# Designing an antibody Fv against a JetD domain protein

The target is the Wadjet protein JetD C-terminal domain-containing protein.

Target sequence: MDESRYVVRIHPEQGGWWVTRPQWSPLRYLREQGALEYAELMAKLHCLTTGQPSGVVVNTGAGDRVVRRYG

Starting Fv, numbered sequentially along each chain: VH: QVQLVQSGPEVKKPGASVKVSCKASGYTLTNYLMSWVRQAPGQGLEWLGWIDLKSGETNYAQKFQGRVTMTTDTSTSTASMELRSLRSDDTAVYYCARAVSLYSKSFGGIYINVLGPWGQGTLVTVSS VL: DIQMTQSPVSLSASVGDRVTITCRASQSVGNSYNWYQQKPGRAPKLLIYYGDNLHTGGPSRFSGRGSETEFSLTISSLQPEDFATYYCQQAFSYPHTFGQGTKLEIK

Here is the predicted structure of the unmutated complex.
């Protein structure tokens, strides 16, 4: 993911799924689908409101996997 | 960056109509609404409604139903709001603001609707 | 319509102070609410969206908390450029109503 792209990340940790992004406290969800949907909304909203390209990345321990790109 | 430039101030008598225009620079229509919000002198913000910039679909606050019409002209990148049957309590600064509306059904529903950028505002004065 | 009630209506504070502005909704809006900043003679500007999301480019000293019916906006260390009027807005159901505003003035 290039340095100029706004990236929302999700990863599993101890009974939940965490959503992280630049300059924000992590948020925890019980299920992957919820974390993923929130991450996608935030990345898309960021792209639409700022014009900055964005994306969503999942890391399950085997490295980063890009699951969405906006812009 | 998208900038919104509104038409100039208006002075109207009760019973007249006013049309405020809002022209965008660097304009993309997909995924955007244009919302209209007013602010009476010394008071807060009041949402009037929106128009979908691509489809032309509108949603008006019930308070303004029957008195407001919102339109868009894609060839000039201009949205307009007309308010009819003016009263003195319609005196306000009228703003256009681009809106993004996103929805997801997860967790009982996630609904996001945010405004920005905003136009500079158009003062409409209604007096006898 | 969902009514949004802000408190205080006005507040005087000094540079460096910690300031908290509250907003109460007449019925639950979940996290579907935003905060806008408006300086005199200017249009409002998005500051925080969907509860606690700081709009890009916004200073990290601004934070939002709360959900459902009670929310707050906190400025951790007030700066000269923060003197403005702040509005909460619910975006849960139409019409998207605003609070009456909180005017933050220099002491």

All structures and outcomes here are computed predictions, untested by experiment.

## VH loops and their VL neighbours

Which is predicted to bind more tightly, the starting design or a variant with VH R98K and F107N?

The starting design, which remains the running best. In CDR-H3, VH Arg98 hydrogen-bonds to the backbone of target Leu48, and VH Phe107 rests against target Tyr29 and Gly34. Lysine lacks arginine's broad hydrogen-bonding group, and asparagine offers no aromatic surface. Either loss could matter, but the variant cannot be placed reliably.

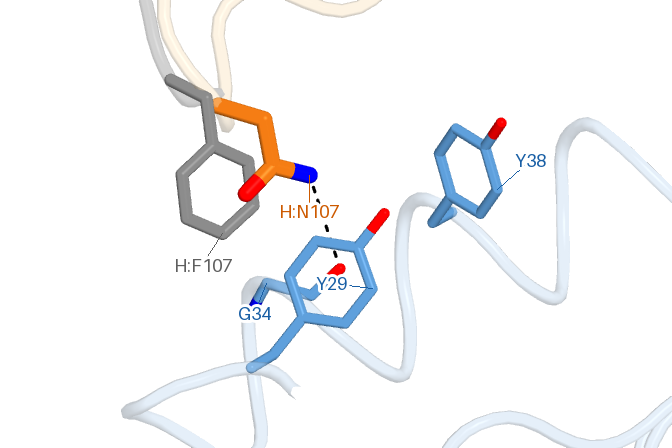
VH F107N near target Tyr29, Gly34 and Tyr38, with the old side chain gray, the new one orange and target residues blue. These views use one predicted model apiece and draw its polar contacts as dashes; the text goes by what most predictions agree on, which may be fewer bonds.

Briefly, what do VH A99T, VH F107L and VL D52L do to predicted binding?

They improve it, and all are carried forward. VH Leu107 keeps target Gly34 but trades Tyr29 for the helix residues Glu37 and Tyr38. In CDR-L2, VL Leu52 meets target Trp24 as aspartate did, plausibly giving the indole a better nonpolar partner. VH position 99 still makes no lasting contact, and VH Ser104 eases away from target Leu41. No single substitution can take the credit.

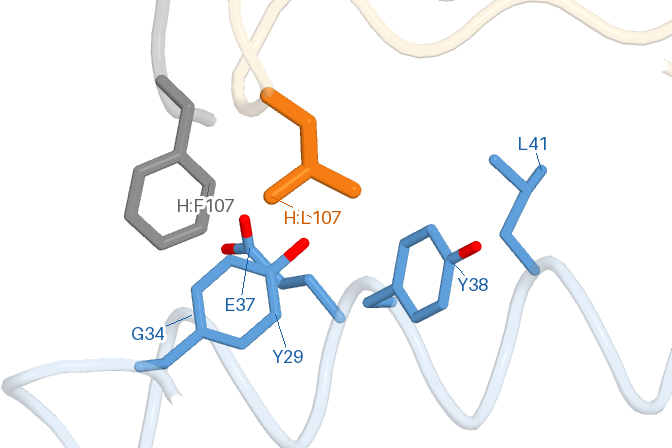
VH F107L beside target Tyr29, Gly34, Glu37 and Tyr38.

Does predicted binding rise after VH L107E and V114N?

No, it stays flat, and neither is kept. VH Glu107 retains target Tyr38, exchanging Gly34 and Glu37 for Leu41. VH Asn114 hydrogen-bonds to target Thr49, which valine only grazed. Some packing is gained elsewhere, but VH Ser106 loses its bond to target Glu37 and VH Ile110 leaves target Leu41. The gains and losses may cancel.

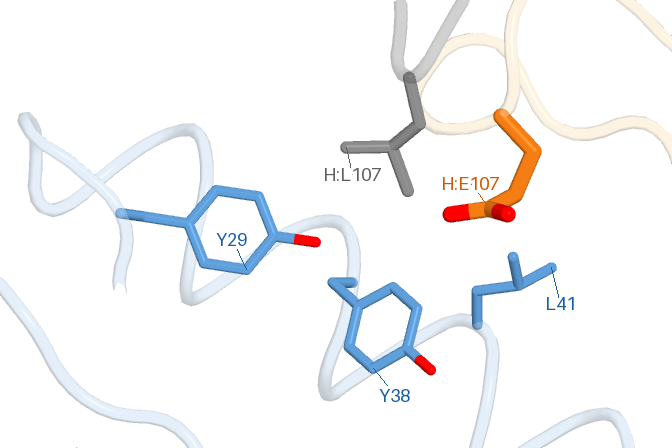
VH L107E near target Tyr29, Tyr38 and Leu41, with the old binder laid onto the new pose.

A variant with VH Y32W and L102D is predicted to bind about as well as the running best. True or false?

False; it is predicted to bind far worse, and its position is uncertain. VH Tyr32 in CDR-H1 touches target Leu48 and hydrogen-bonds to its backbone, while VH Leu102 in CDR-H3 lies among target Leu41, Lys44 and Leu45. Burying aspartate beside leucines is probably costly despite the nearby lysine, and tryptophan lacks tyrosine's hydroxyl.

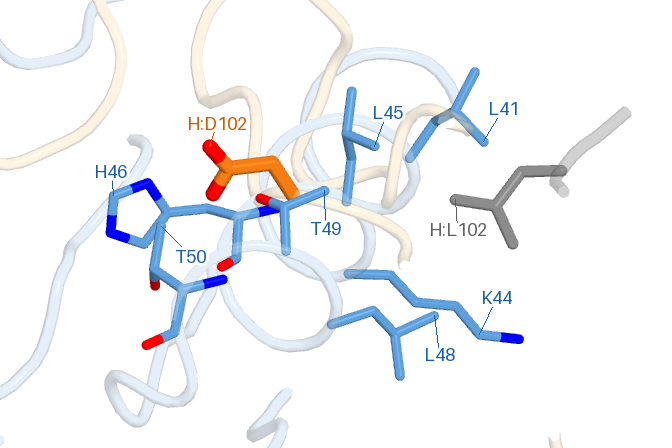
VH L102D laid onto the earlier design's pose, near target Leu41, Lys44, Leu45 and Leu48.

Compare the VH N31G and L107D variant with the running best: which is expected to bind more tightly?

The running best is. Glycine removes the CDR-H1 side chain through which VH Asn31 touches target Leu48. VH Asp107 reaches only target Tyr29, giving up leucine's contacts with Gly34, Glu37 and Tyr38. Both substitutions reduce coverage of the helical surface, which may explain the decline.

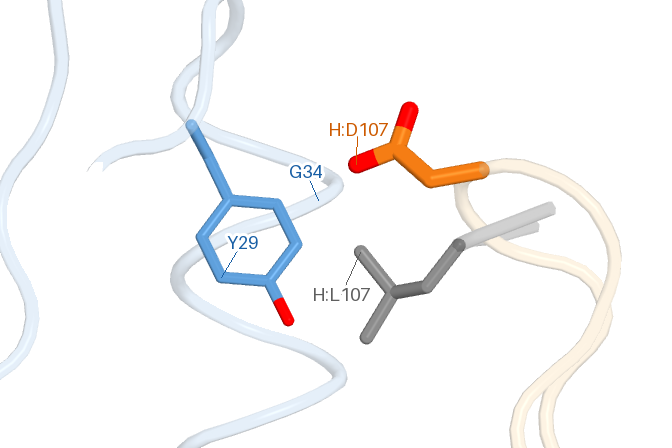
VH L107D near target Tyr29 and Gly34, with the old binder laid onto the new pose.

How do VH V100I and VL T56Q affect modelled binding?

They impair it and are dropped. VH Val100 fits against target Leu45, Leu48 and Thr49, and VL Thr56 in CDR-L2 meets target Thr50. Both replacements are longer and might crowd this end of the helix, although there is no dependable model of the variant complex to confirm it.

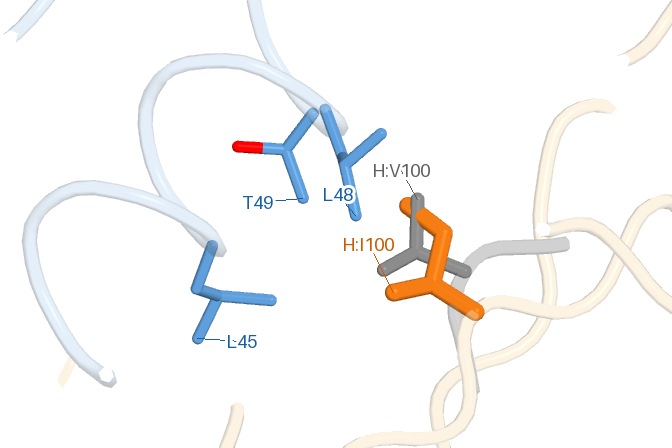
VH V100I beside target Leu45, Leu48 and Thr49.

Does computed binding rise after VH I112L and VL H55Y?

No, it falls steeply, leaving no clear binding arrangement. In the running best, VH Ile112 covers target Leu41 and Leu45, and VL His55 touches target Thr50. Leucine is similarly nonpolar but branches differently, while tyrosine is larger than histidine. A mismatch in shape at either site is a reasonable inference.

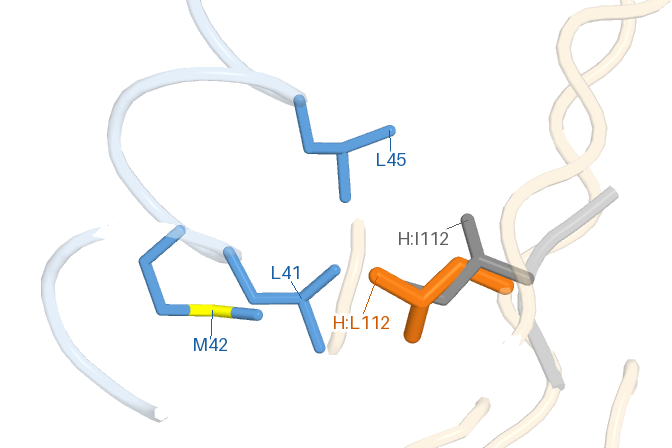
VH I112L beside target Leu41, Met42 and Leu45.

## In and around CDR-H3

VH L53R and Y111T leave predicted binding about the same. True or false?

False; the variant is predicted to bind far better and becomes the running best. Neither position 53 in CDR-H2 nor 111 in CDR-H3 holds a contact with the target, before or after. Elsewhere, VL Tyr49 gains target Thr49 and VL Tyr50 gains target Leu45. The loops may settle differently, but direct contacts do not explain so large a gain.

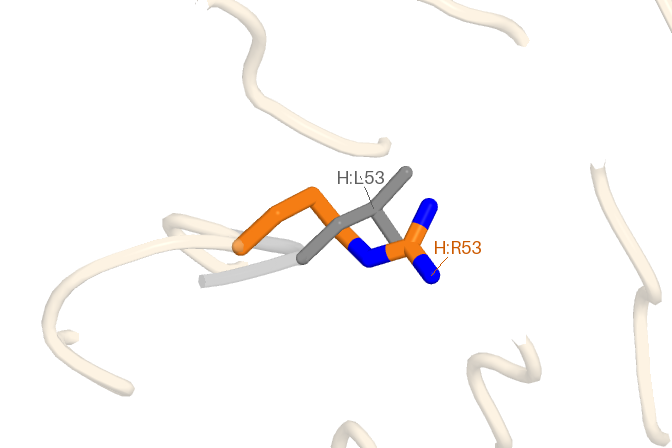
VH L53R, with no target residue close enough to draw.

Which has the tighter predicted binding, the running best or a variant with VH Y32K and L102Y?

The running best, by far; the variant finds no convincing fit. Lysine removes the ring and hydroxyl that VH Tyr32 presents to target Leu48. VH Leu102 is now surrounded by target Leu41, Lys44, Leu45 and Leu48, a site that may be too snug for tyrosine.

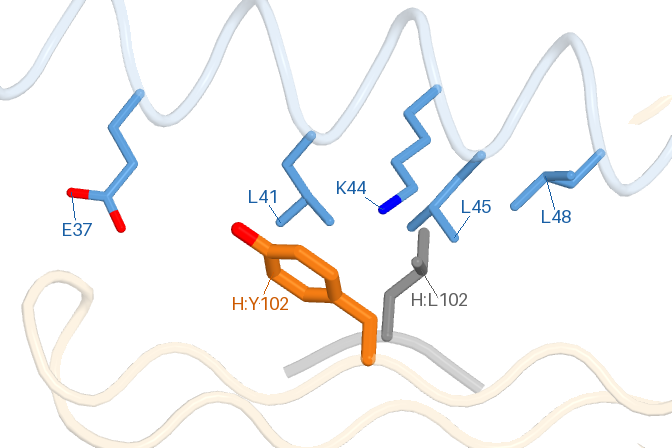
VH L102Y near target Glu37, Leu41, Lys44, Leu45 and Leu48.

In short, what happens to expected binding with VH L102F and VL Y50N?

It is severely impaired, and the variant's contacts cannot be assigned. Phenylalanine keeps VH position 102 nonpolar but brings a rigid ring to the target's leucine cluster. Asparagine removes the ring that VL Tyr50 lays across target Met42 and Leu45. Crowding, lost packing or both could be responsible.

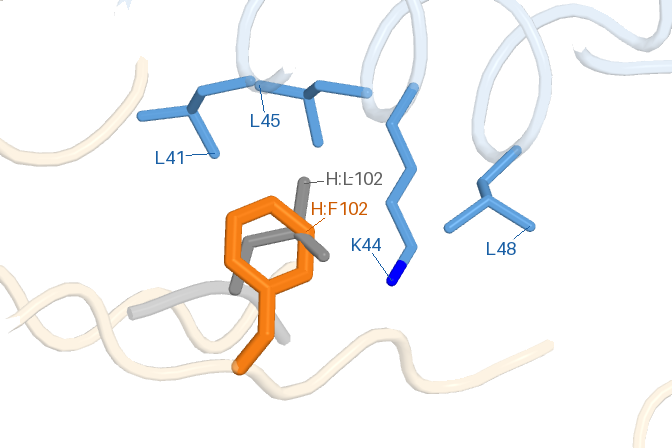
VH L102F among target Leu41, Lys44, Leu45 and Leu48.

Is binding predicted to rise after VH L102Y and S106V?

No, it falls sharply, again without a trustworthy pose. Valine cannot supply the hydroxyl of VH Ser106, which hydrogen-bonds to target Glu37. An aromatic replacement for VH Leu102 has now fared badly alongside different substitutions, suggesting that the target's leucine cluster prefers an aliphatic partner, though no variant tests that alone.

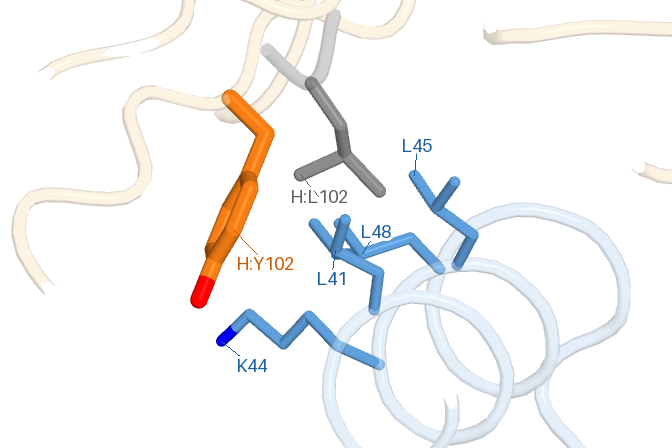
VH L102Y among target Leu41, Lys44, Leu45 and Leu48.

## The VL loops and the edges of the site

A variant with VH S104A, VL L52D and VL H96F roughly matches the running best in predicted binding. True or false?

False; it is expected to bind far worse. VH Ala104 presses against target Leu41, which serine only brushed, and VL position 96 still has no stable target contact. VL Asp52 still meets target Trp24 but returns a charge to that nonpolar surface. Although VL Thr56 gains a hydrogen bond to target His46, VL Tyr49 loses target Thr49 and VL Tyr50 loses target Met42 and Leu45. The lost packing probably outweighs the gains.

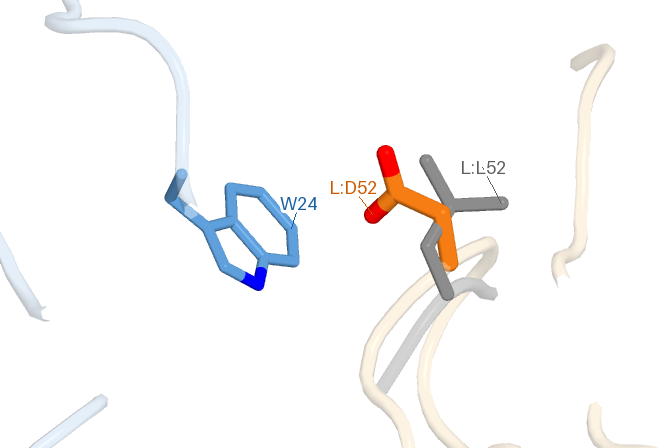
VL L52D beside target Trp24.

Compare the running best with a variant carrying VH L102S, VH L107K and VL N53V: which is modelled as the tighter binder?

The running best, by a wide margin. Serine would leave the target's leucine cluster poorly covered, and lysine adds charge where VH Leu107 meets target Tyr29, Glu37 and Tyr38. VL Asn53 touches target Trp24 and hydrogen-bonds to target Arg21, a bond valine's side chain cannot make. Any could contribute, and the variant's placement is unresolved.

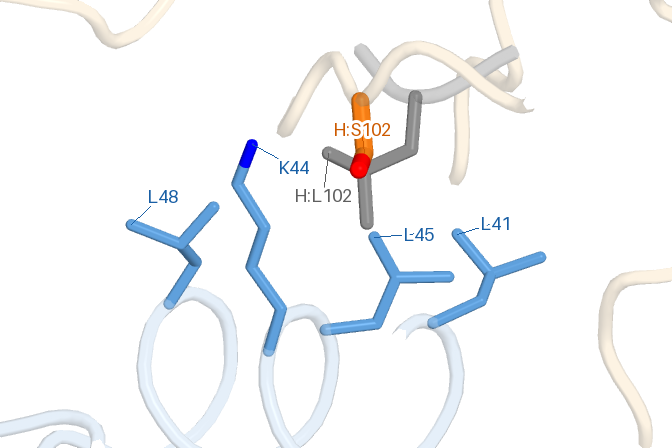
VH L102S among target Leu41, Lys44, Leu45 and Leu48.

Briefly, how does predicted binding respond to VL Y50K and L52F?

It is greatly impaired, and no credible complex emerges. Lysine replaces the ring of VL Tyr50 with a flexible, charged chain, a likely mismatch for target Met42 and Leu45. Phenylalanine may also be too bulky where VL Leu52 meets target Trp24.

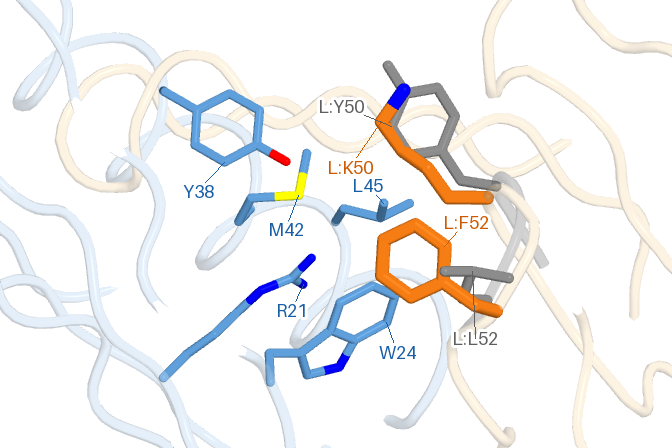
VL Y50K and L52F laid onto the earlier design's pose, near target Arg21, Trp24, Tyr38, Met42 and Leu45.

Does modelled binding rise after VL L52F and T56N?

No, it falls a long way. VL Phe52 still touches target Trp24 and VL Asn56 still touches target Thr50, but VL Tyr50 loses target Leu45. A shift of CDR-L2 is possible, though this small change in contacts hardly accounts for the size of the drop.

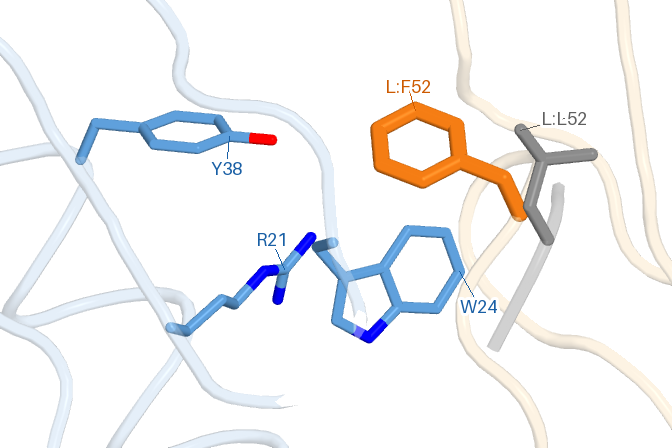
VL L52F near target Arg21, Trp24 and Tyr38.

The VL A91G and H96F variant and the running best are expected to bind about equally. True or false?

False; the variant is predicted to bind better, and both substitutions are kept. Neither CDR-L3 position engages the target steadily in either design, so contacts offer no explanation. An effect on how VL supports CDR-H3 is conceivable. VL H96F also appears in an earlier, much poorer variant, a warning against judging one substitution by its group.

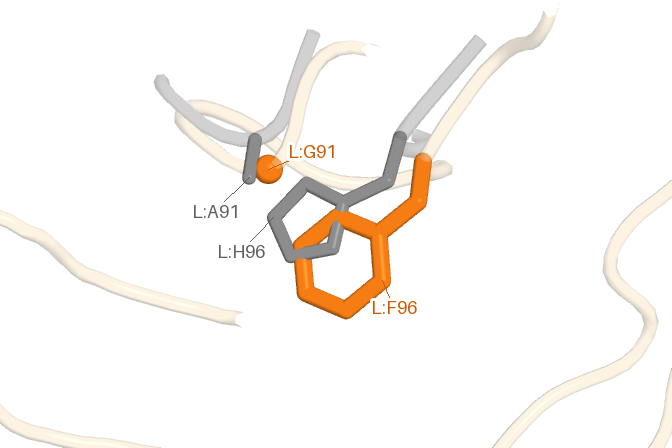
VL A91G and H96F, with no target residue close enough to draw.

Which is predicted to hold the target more tightly, the running best or a variant with VH Y32I, VL L52V and VL T56N?

The running best. VH Ile32 loses both the packing and the backbone hydrogen bond that tyrosine makes with target Leu48. VL Val52 and Asn56 keep target Trp24 and Thr50, respectively. VH Leu102 gains target Leu48 and VL His55 gains target Thr50, apparently without compensating. The missing tyrosine is the most visible suspect, but it is not isolated.

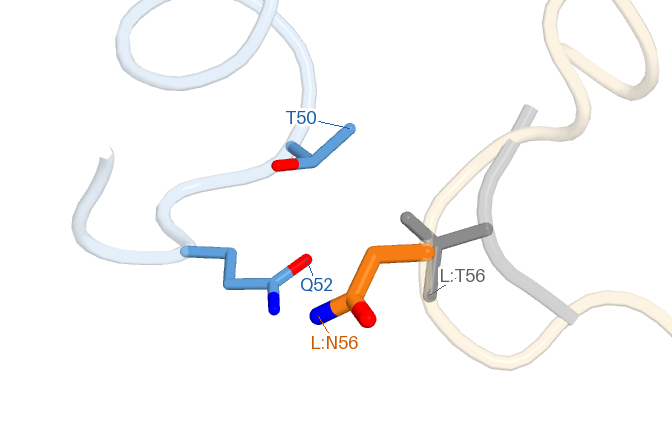
VL T56N beside target Thr50 and Gln52.

What is the effect of VH L107D and T111Y on computed binding?

They impair it, so the running best stands. VH Asp107 touches and hydrogen-bonds to target Tyr29 but abandons Glu37 and Tyr38, echoing the earlier aspartate variant. VH Leu102 gains target Leu48, and VH Ser104 gains target Leu41. The restored VH Tyr111 makes no persistent contact, yet it undoes part of an earlier favorable pair, so either substitution may contribute.

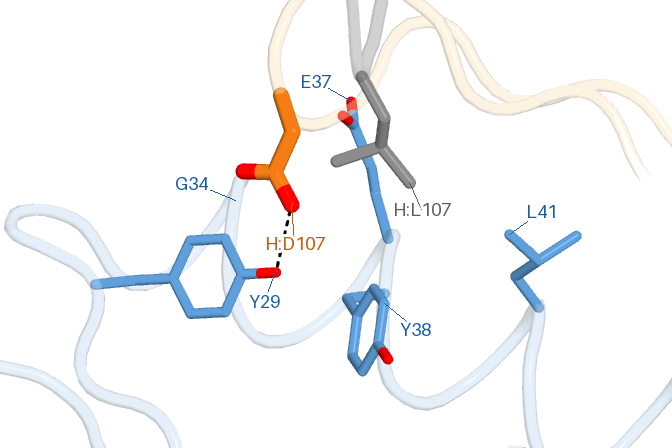
VH L107D near target Tyr29, Gly34, Glu37 and Tyr38.

## The whole interface

The overall best design carries VH L53R, A99T, F107L and Y111T with VL D52L, A91G and H96F. It is predicted to bind far better than the start, with moderate confidence in the modelled interface.

Final Fv: VH: QVQLVQSGPEVKKPGASVKVSCKASGYTLTNYLMSWVRQAPGQGLEWLGWIDRKSGETNYAQKFQGRVTMTTDTSTSTASMELRSLRSDDTAVYYCARTVSLYSKSLGGITINVLGPWGQGTLVTVSS VL: DIQMTQSPVSLSASVGDRVTITCRASQSVGNSYNWYQQKPGRAPKLLIYYGLNLHTGGPSRFSGRGSETEFSLTISSLQPEDFATYYCQQGFSYPFTFGQGTKLEIK

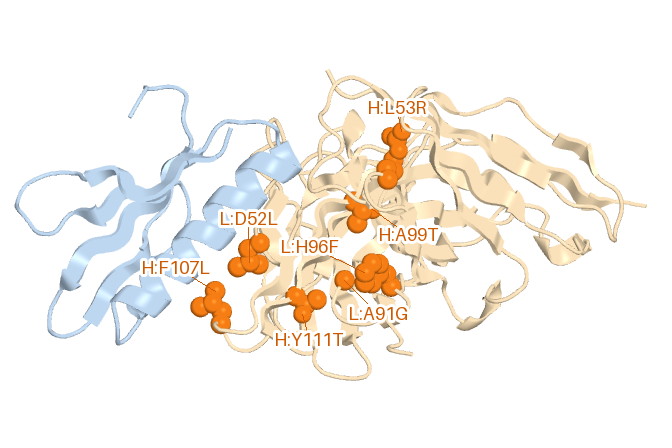
The final complex, with the target pale blue, the binder pale orange and side chains that differ from the start as orange spheres.

The predictions favor close-fitting nonpolar coverage of target Leu41, Leu45 and Leu48, supplied by aliphatic VH Val100, Leu102, Ile110 and Ile112 and the rings of VL Tyr49 and Tyr50. Hydrogen bonds border this patch: VH Tyr32 and Arg98 to the target backbone at Leu48, VH Ser106 to target Glu37, and VL Asn53 to target Arg21 and Trp24. Leucine appears to suit VL position 52 against target Trp24 and VH position 107 against target Tyr38, where glutamate is tolerated in one combination. Positions without direct contacts also matter, with VH Arg53 and Thr111 favored together, as are VL Gly91 and Phe96.

Because the substitutions come in groups, individual warnings remain inferences. The predictions argue against aromatic or polar residues at VH 102, aspartate at VH 107, aspartate or phenylalanine at VL 52, and replacing the tyrosines at VH 32 and VL 50. Even conservative substitutions at VH 98, 100 and 112 deserve caution.